Scientist: The target is peptidyl-prolyl cis-trans isomerase: MTLTPDGLYYHDLALGTGEEAQLNDRVTIHYNGWHPDGTLFDSSVALEEPIQFVLGVREVILGWEVGIRGMKVGGRRILVIPPKLGYGSRGLPGVVPRNATLVFEVRLLDVRDQVLQSYRR

The starting nanobody, numbered sequentially, is: QVQLVESGGGVVQPGRSLRLSCAASGSVSSIKFMGWYRQAPGKQRELVASILVGSTITNYADSVKGRFTISRDNSKNTMYLQMNSLKPEDTAVYYCYAIRDSYPAGLDEEDYLYWGQGTQVTVSS

Here is the predicted structure of the unmutated complex.
């Protein structure tokens, strides 16, 4: 496990060989989320629907932004997310307890630069 | 906006069963999690069960594992709680709840959580 300055632990199960996820990129991932006791509570894999979002714009919990940045397409990474980088003292009723540490496995499926912005001005 | 309506509560003897229903309407395609909380007299609300909508991933309170089963009929946007082997300790108001797929938008605390009005379950001889 590698500890980031933000307090996130991560471990690469597989290193990707494709495009690297960077700030402001649009990423597509599959994920599984567990409580520390191994209980699966959330899964895009179970729903058969990956999710997309832009890194660095607060669309996702901070632990994902920290943990996914720098992954390459094809990579698989375990994230151990402390409460301050997850759902904090509030939690998510019936799903994530207050002050919970969470474990995610993330598979990075695609990265796109935001095709930008200059032609829209 | 999501509206949740519970039904199926009642008075039963210990050892019997009840099935609660929670019908969802409104912006139902935005619901990611659904579940049940209960509140007994003089106690705080406690989780009973939850389900990730569209899957078989469920969570149960230890006190109800093996006795209660949560399920969902996606075609009717209706969630069920099958409560078997009921005990006096299960006496409570049962509330359906739903969480929107604003994951992972954790910025506004109440933009993603909806509650039903509650249905009374009483287990006594």
């Amino acid at each position: 496990m590698t500890l980031t300055p933000d307090g996130l632990y991560y471990h690469d199960l597989a290193l990707g060989t494709g495009e690297e996820a960077q700030l402001n990129d649009r990423v597509t991932i599959h994920y599984n989320g567990w409580h520390p006791d191994g209980t699966l509570f959330d899964s895009s894999v179970a729903l058969e629907e990956p999710i997309q979002f832009v890194l660095g714009v607060r669309e996702v919990i901070l632990g994902w932004e920290v943990g996914i940045r720098g992954m390459k397409v094809g990579g698989r990474r375990i994230l151990v997310i402390p409460p301050k980088l997850g759902y904090g003292s509030r939690g998510l009723p019936g799903v994530v307890p207050r002050n919970a540490t969470l474990v995610f496995e993330v598979r990075l499926l695609d990265v796109r630069d935001q095709v930008l912005q200059s032609y829209r001005r | 906006q999501v509206q949740l309506v519970e039904s199926g509560g009642g008075v039963v003897q210990p050892g019997r069963s009840l099935r609660l229903s929670c019908a969802a309407s409104g912006s139902v395609s935005s619901i990611k999690f659904m579940g049940w909380y209960r509140q007994a007299p003089g106690k705080q609300r406690e989780l009973v069960a939850s389900i990730l909508v569209g899957s078989t991933i469920t969570n149960y309170a230890d006190s109800v594992k093996g006795r209660f089963t949560i399920s969902r009929d996606n075609s009717k946007n209706t969630m069920y709680l099958q409560m078997n082997s009921l005990k006096p300790e299960d006496t409570a108001v049962y509330y359906c709840y739903a969480i929107r797929d604003s994951y992972p938008a954790g910025l506004d605390e109440e933009d993603y959580l909806y509650w039903g009005q509650g249905t009374q379950v009483t287990v006594s001889s």

Colleague: All structures and outcomes here are computed by a prediction model rather than measured.

Scientist: What does K32Y do in the binder's CDR1?

Colleague: It is expected to be a much weaker binder. K32 forms a salt bridge with target D42 and a hydrogen bond to target Y31. Tyrosine still touches and hydrogen-bonds to D42, but gives up the charge pairing and the Y31 bond, which probably contributes to the drop. We keep K32.

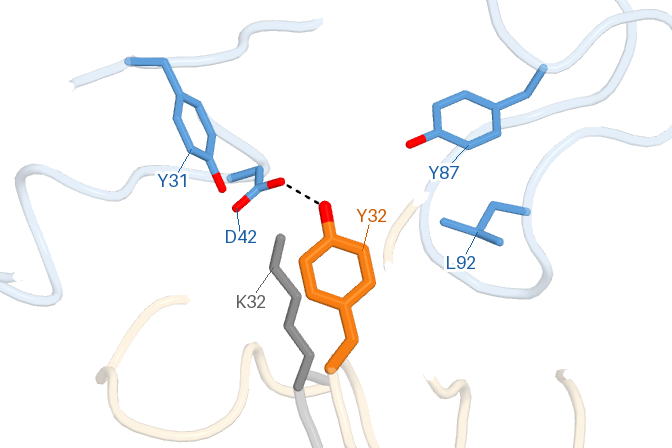
K32Y near target Y31 and D42, with the old side chain gray, the new one orange and target residues blue. Each close-up shows one of several predicted models, with close polar atoms joined by dashes; some don't hold up in repeat predictions, and the text doesn't count them.

Scientist: How about S55Y/L113E, in CDR2 and CDR3?

Colleague: That variant is far less likely to bind, by the model. Originally S55 grazes target L47 and L113 rests against target P93; the variant cannot be placed reliably at all. A charge beside proline or extra bulk at 55 could be responsible, but the effects can't be separated. Neither is kept.

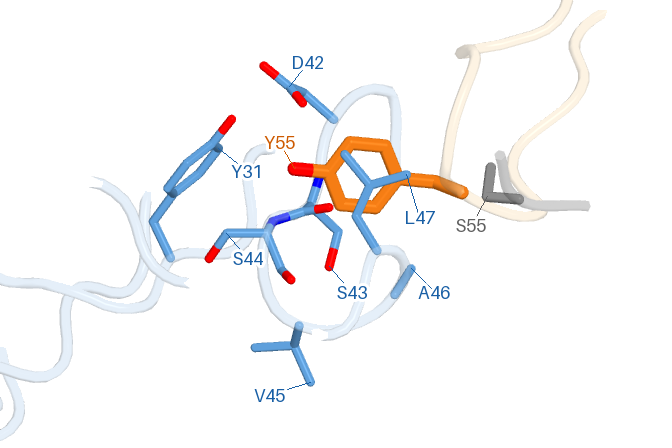
S55Y, laid onto the earlier pose, near target D42, A46 and L47.

Scientist: And Y112W in CDR3?

Colleague: It is predicted to be beneficial. Y112 hydrogen-bonds to target R90 and lies against L92. Tryptophan gives up that bond but covers target R90, L92 and P93, while binder Y103 gains contact with target E59. The broader ring seems to suit this largely nonpolar stretch of loop. This becomes the current lead.

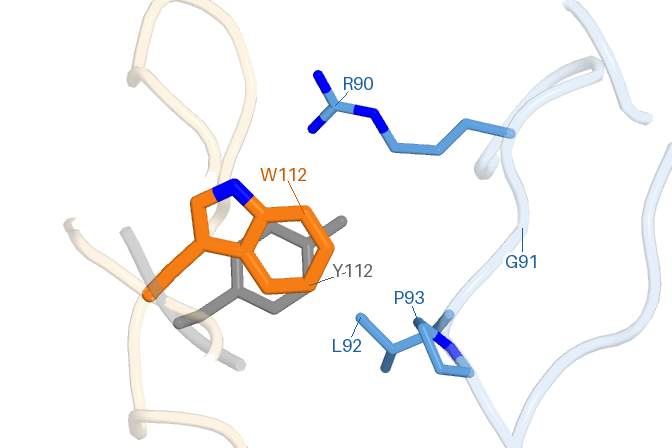
Y112W beside target R90, L92 and P93.

Scientist: What happens with Y97R, also in CDR3?

Colleague: The mutation is predicted to be strongly deleterious. Y97 sits against target P93 and hydrogen-bonds to its backbone, whereas arginine hardly reaches it. The binder shifts, making some new contacts, but its Y37 loses P93 and its F33 trades target D42 and V95 for P93. An aromatic face probably holds the proline ring better than a flexible, charged chain. Y97 stays.

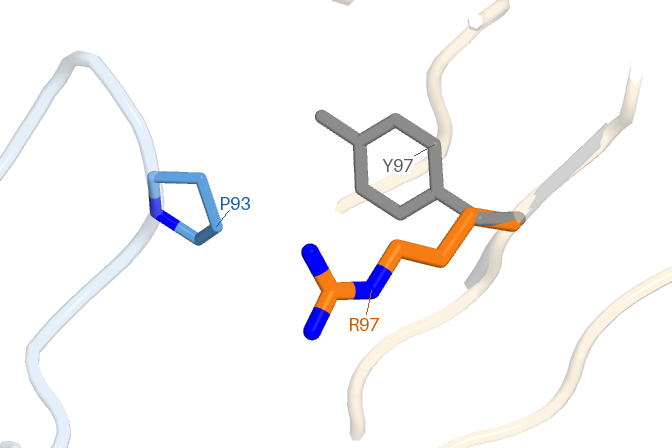
Y97R by target P93, with the old binder laid onto the new pose.

Scientist: What about I57Y in CDR2?

Colleague: It is expected to be a much weaker binder than the current lead. I57 nestles against target L40 and F41. Tyrosine touches L40 and A46 but loses F41, suggesting that this hydrophobic patch prefers the compact, branched shape. We keep isoleucine.

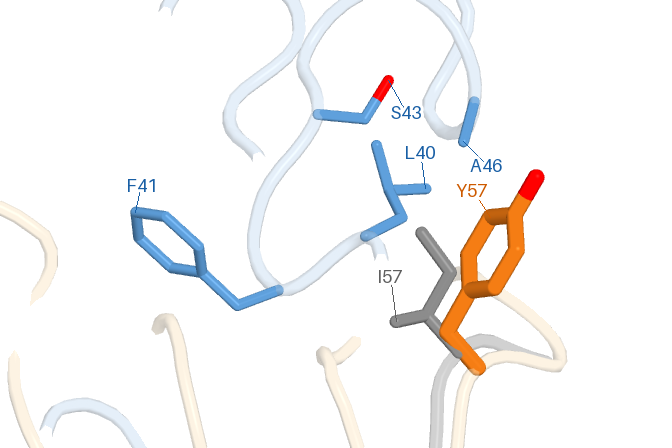
I57Y near target L40, F41 and A46.

Scientist: How does L52M/P104T fare, across CDR2 and CDR3?

Colleague: The pair is more likely to bind, by the model. M52 retains leucine's contacts with target D42 and L47 and adds S43, plausibly because its flexible chain reaches farther. Position 104 exchanges proline's packing on target Y87 for a backbone hydrogen bond to R90, and binder I57 picks up target D42. This variant alone can't apportion the credit, but both mutations enter the current lead.

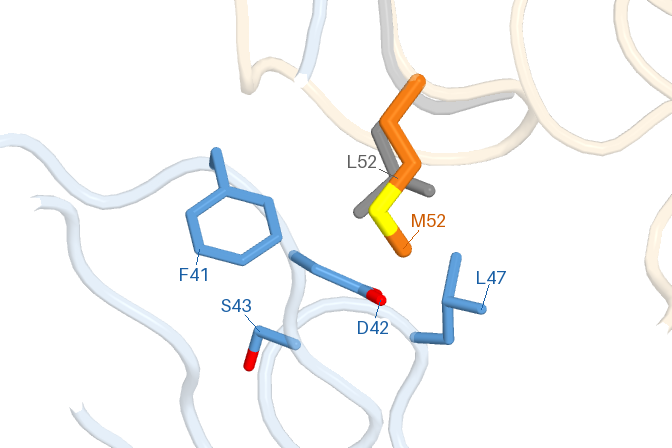
L52M near target D42, S43 and L47.

Scientist: What does K32R do?

Colleague: It is predicted to be deleterious. Arginine preserves both the bond to target Y31 and the salt bridge with D42. Elsewhere, binder S102 and Y103 gain contacts, while M52, I57 and Y103 lose some. These changes don't clearly explain the result, but positive charge alone appears insufficient here. Lysine stays.

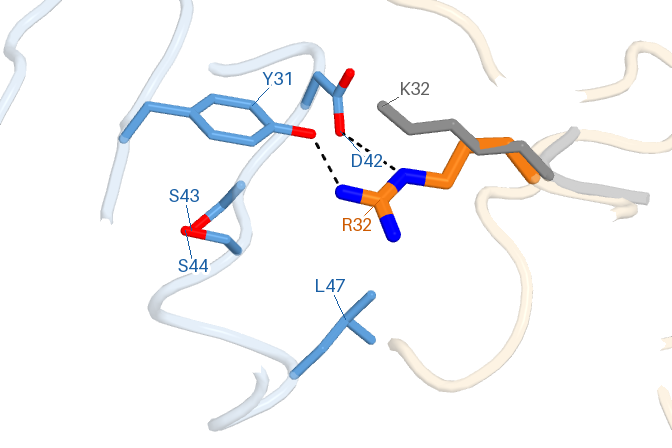
K32R beside target Y31 and D42.

Scientist: And I57M?

Colleague: That variant is far less likely to bind, by the model. Methionine keeps isoleucine's contacts with target L40, F41 and D42 and adds A46. However, binder M52 loses target D42 and S43, and binder Y103 loses target R58. As with tyrosine, a longer side chain may fit less snugly, so I57 remains.

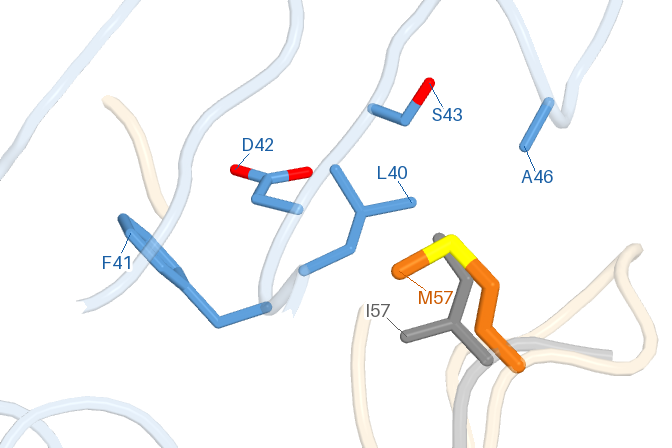
I57M near target L40, F41, D42 and A46.

Scientist: What about F33K/S55P, in CDR1 and CDR2?

Colleague: Together they are predicted to be strongly deleterious. In the current lead, F33 lies against target D42 and V95, and S55 brushes target A46 and L47. The variant has no dependable binding arrangement. Losing the ring or constraining CDR2 with proline might each do harm, so neither can be singled out. Both are dropped.

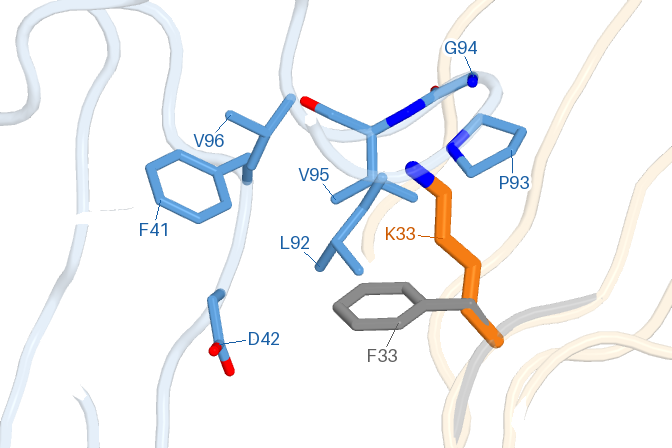
F33K, laid onto the earlier pose, near target F41, D42 and V95.

Scientist: And F33Y?

Colleague: It is expected to be a stronger binder. The ring keeps its contact with target V95, and the residue now hydrogen-bonds to the backbone of target F41. It no longer packs against D42, and binder M52 loses target S43, but the added hydroxyl apparently outweighs that by finding a polar partner. Y33 joins the current lead.

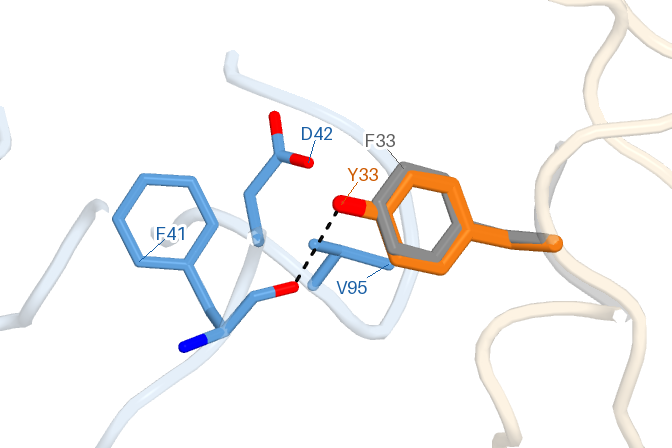
F33Y near target F41, D42 and V95.

Scientist: What if T104P restores the original proline?

Colleague: That is predicted to be neutral. By now T104 only skims target E59 and R90; proline settles against target Y87 and L92 with no net benefit. This suggests that M52 supplied the earlier pair's gain, although position 33 has changed since. The current lead keeps T104.

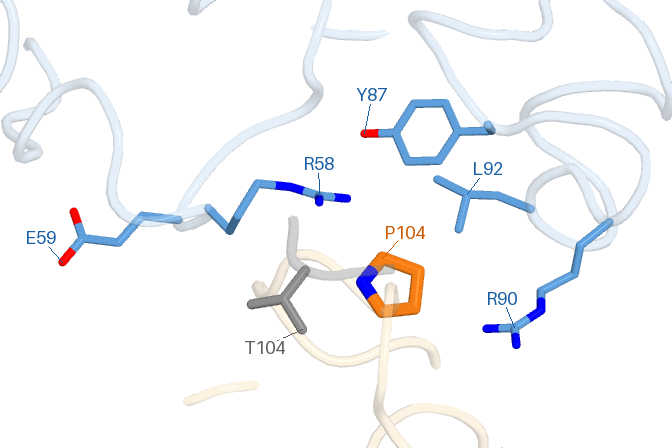
T104P near target E59, Y87, R90 and L92.

Scientist: How about G54A in CDR2?

Colleague: It is expected to be a much weaker binder. Glycine and alanine both make only glancing contact with target L47, so the contacts offer no explanation. The loop may favor a backbone conformation that comes most easily to glycine. G54 stays.

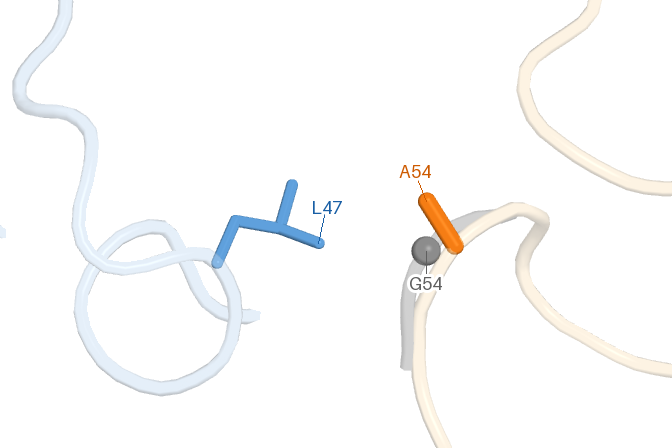
G54A beside target L47.

Scientist: What does I99V do in CDR3?

Colleague: The model makes it far less likely to bind. I99 spans target L92 and P93, while the shorter valine reaches only L92. Binder Y37 gains packing on target G94, but Y97 loses its hold on P93, and binder N59 loses its hydrogen bond to the G94 backbone. One extra carbon seems to help seat this whole target loop, so we keep I99.

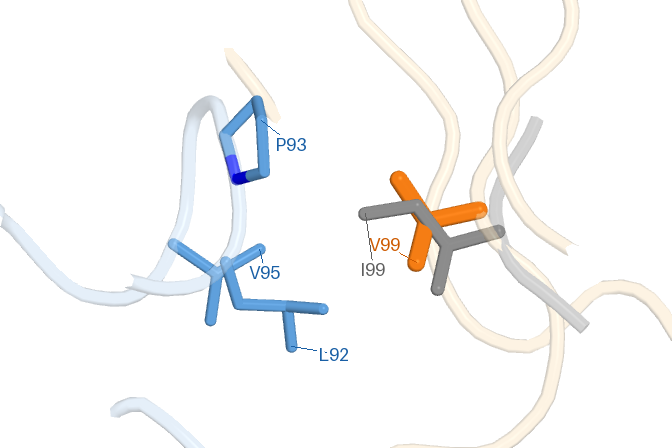
I99V near target L92, P93 and V95.

Scientist: And M52N?

Colleague: It is predicted to be strongly deleterious. Methionine rests against target D42 and L47. Asparagine hydrogen-bonds to D42 but loses both packing contacts. Since leucine also provides that packing, the position probably needs a sizeable nonpolar chain more than a polar bond. M52 is retained.

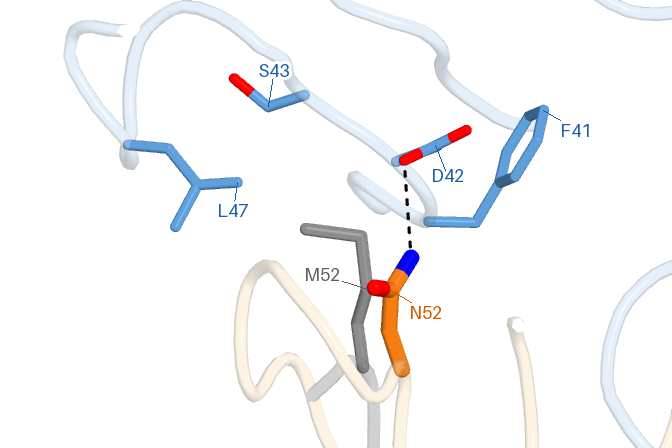
M52N near target D42 and L47.

Scientist: What about G54R/T104R?

Colleague: That variant is expected to be a weaker binder. Where glycine just grazes target L47, R54 lies against it and forms a salt bridge with target E49. R104 loses threonine's light touch on target E59 and R90 and finds no stable partner, though binder S102 gains a backbone hydrogen bond to target Y87. The cost could come from replacing glycine, partly offset by the new contacts, or from R104. Neither is kept.

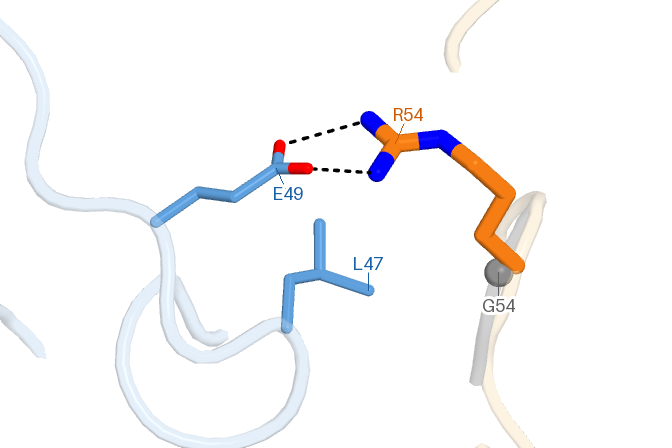
G54R beside target L47 and E49.

Scientist: Which design comes out best overall?

Colleague: The one carrying F33Y/L52M/P104T/Y112W, which is expected to be a much stronger binder than the start and has a confidently modelled interface: QVQLVESGGGVVQPGRSLRLSCAASGSVSSIKYMGWYRQAPGKQRELVASIMVGSTITNYADSVKGRFTISRDNSKNTMYLQMNSLKPEDTAVYYCYAIRDSYTAGLDEEDWLYWGQGTQVTVSS

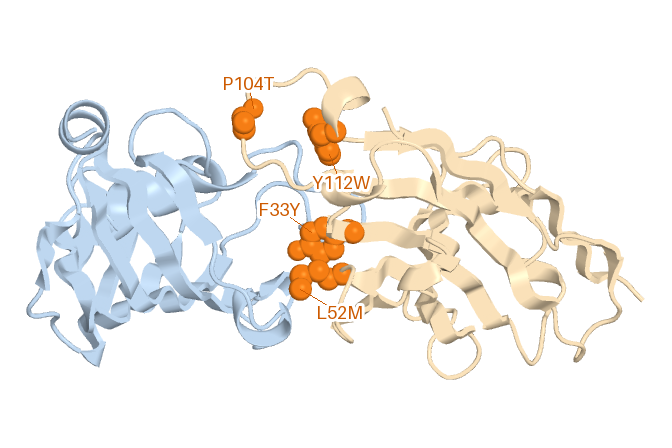
The final complex, with the target pale blue, the binder pale orange and side chains that differ from the start as orange spheres.

Scientist: So what does this target want from a binder?

Colleague: The predictions favor close coverage of two regions. Along the target's R90 to V95 loop, they favor aromatic and aliphatic side chains: binder Y97, I99, W112 and L113 surround P93, while binder Y37, S50 and N59 hydrogen-bond to the G94 backbone. Around target L40 to L47, they favor lysine at binder position 32 to pair with D42, tyrosine at 33 to reach the F41 backbone, a nonpolar chain such as methionine at 52, and branched isoleucine at 57. Binder Y103 links target Y31, E59 and V60, and position 104 accepts either threonine or proline.

They argue against replacing binder K32 or G54, lengthening I57, shortening I99, or putting arginine at 97 or asparagine at 52. Even a new hydrogen bond or salt bridge is no guarantee of better predicted binding, especially when it costs existing packing.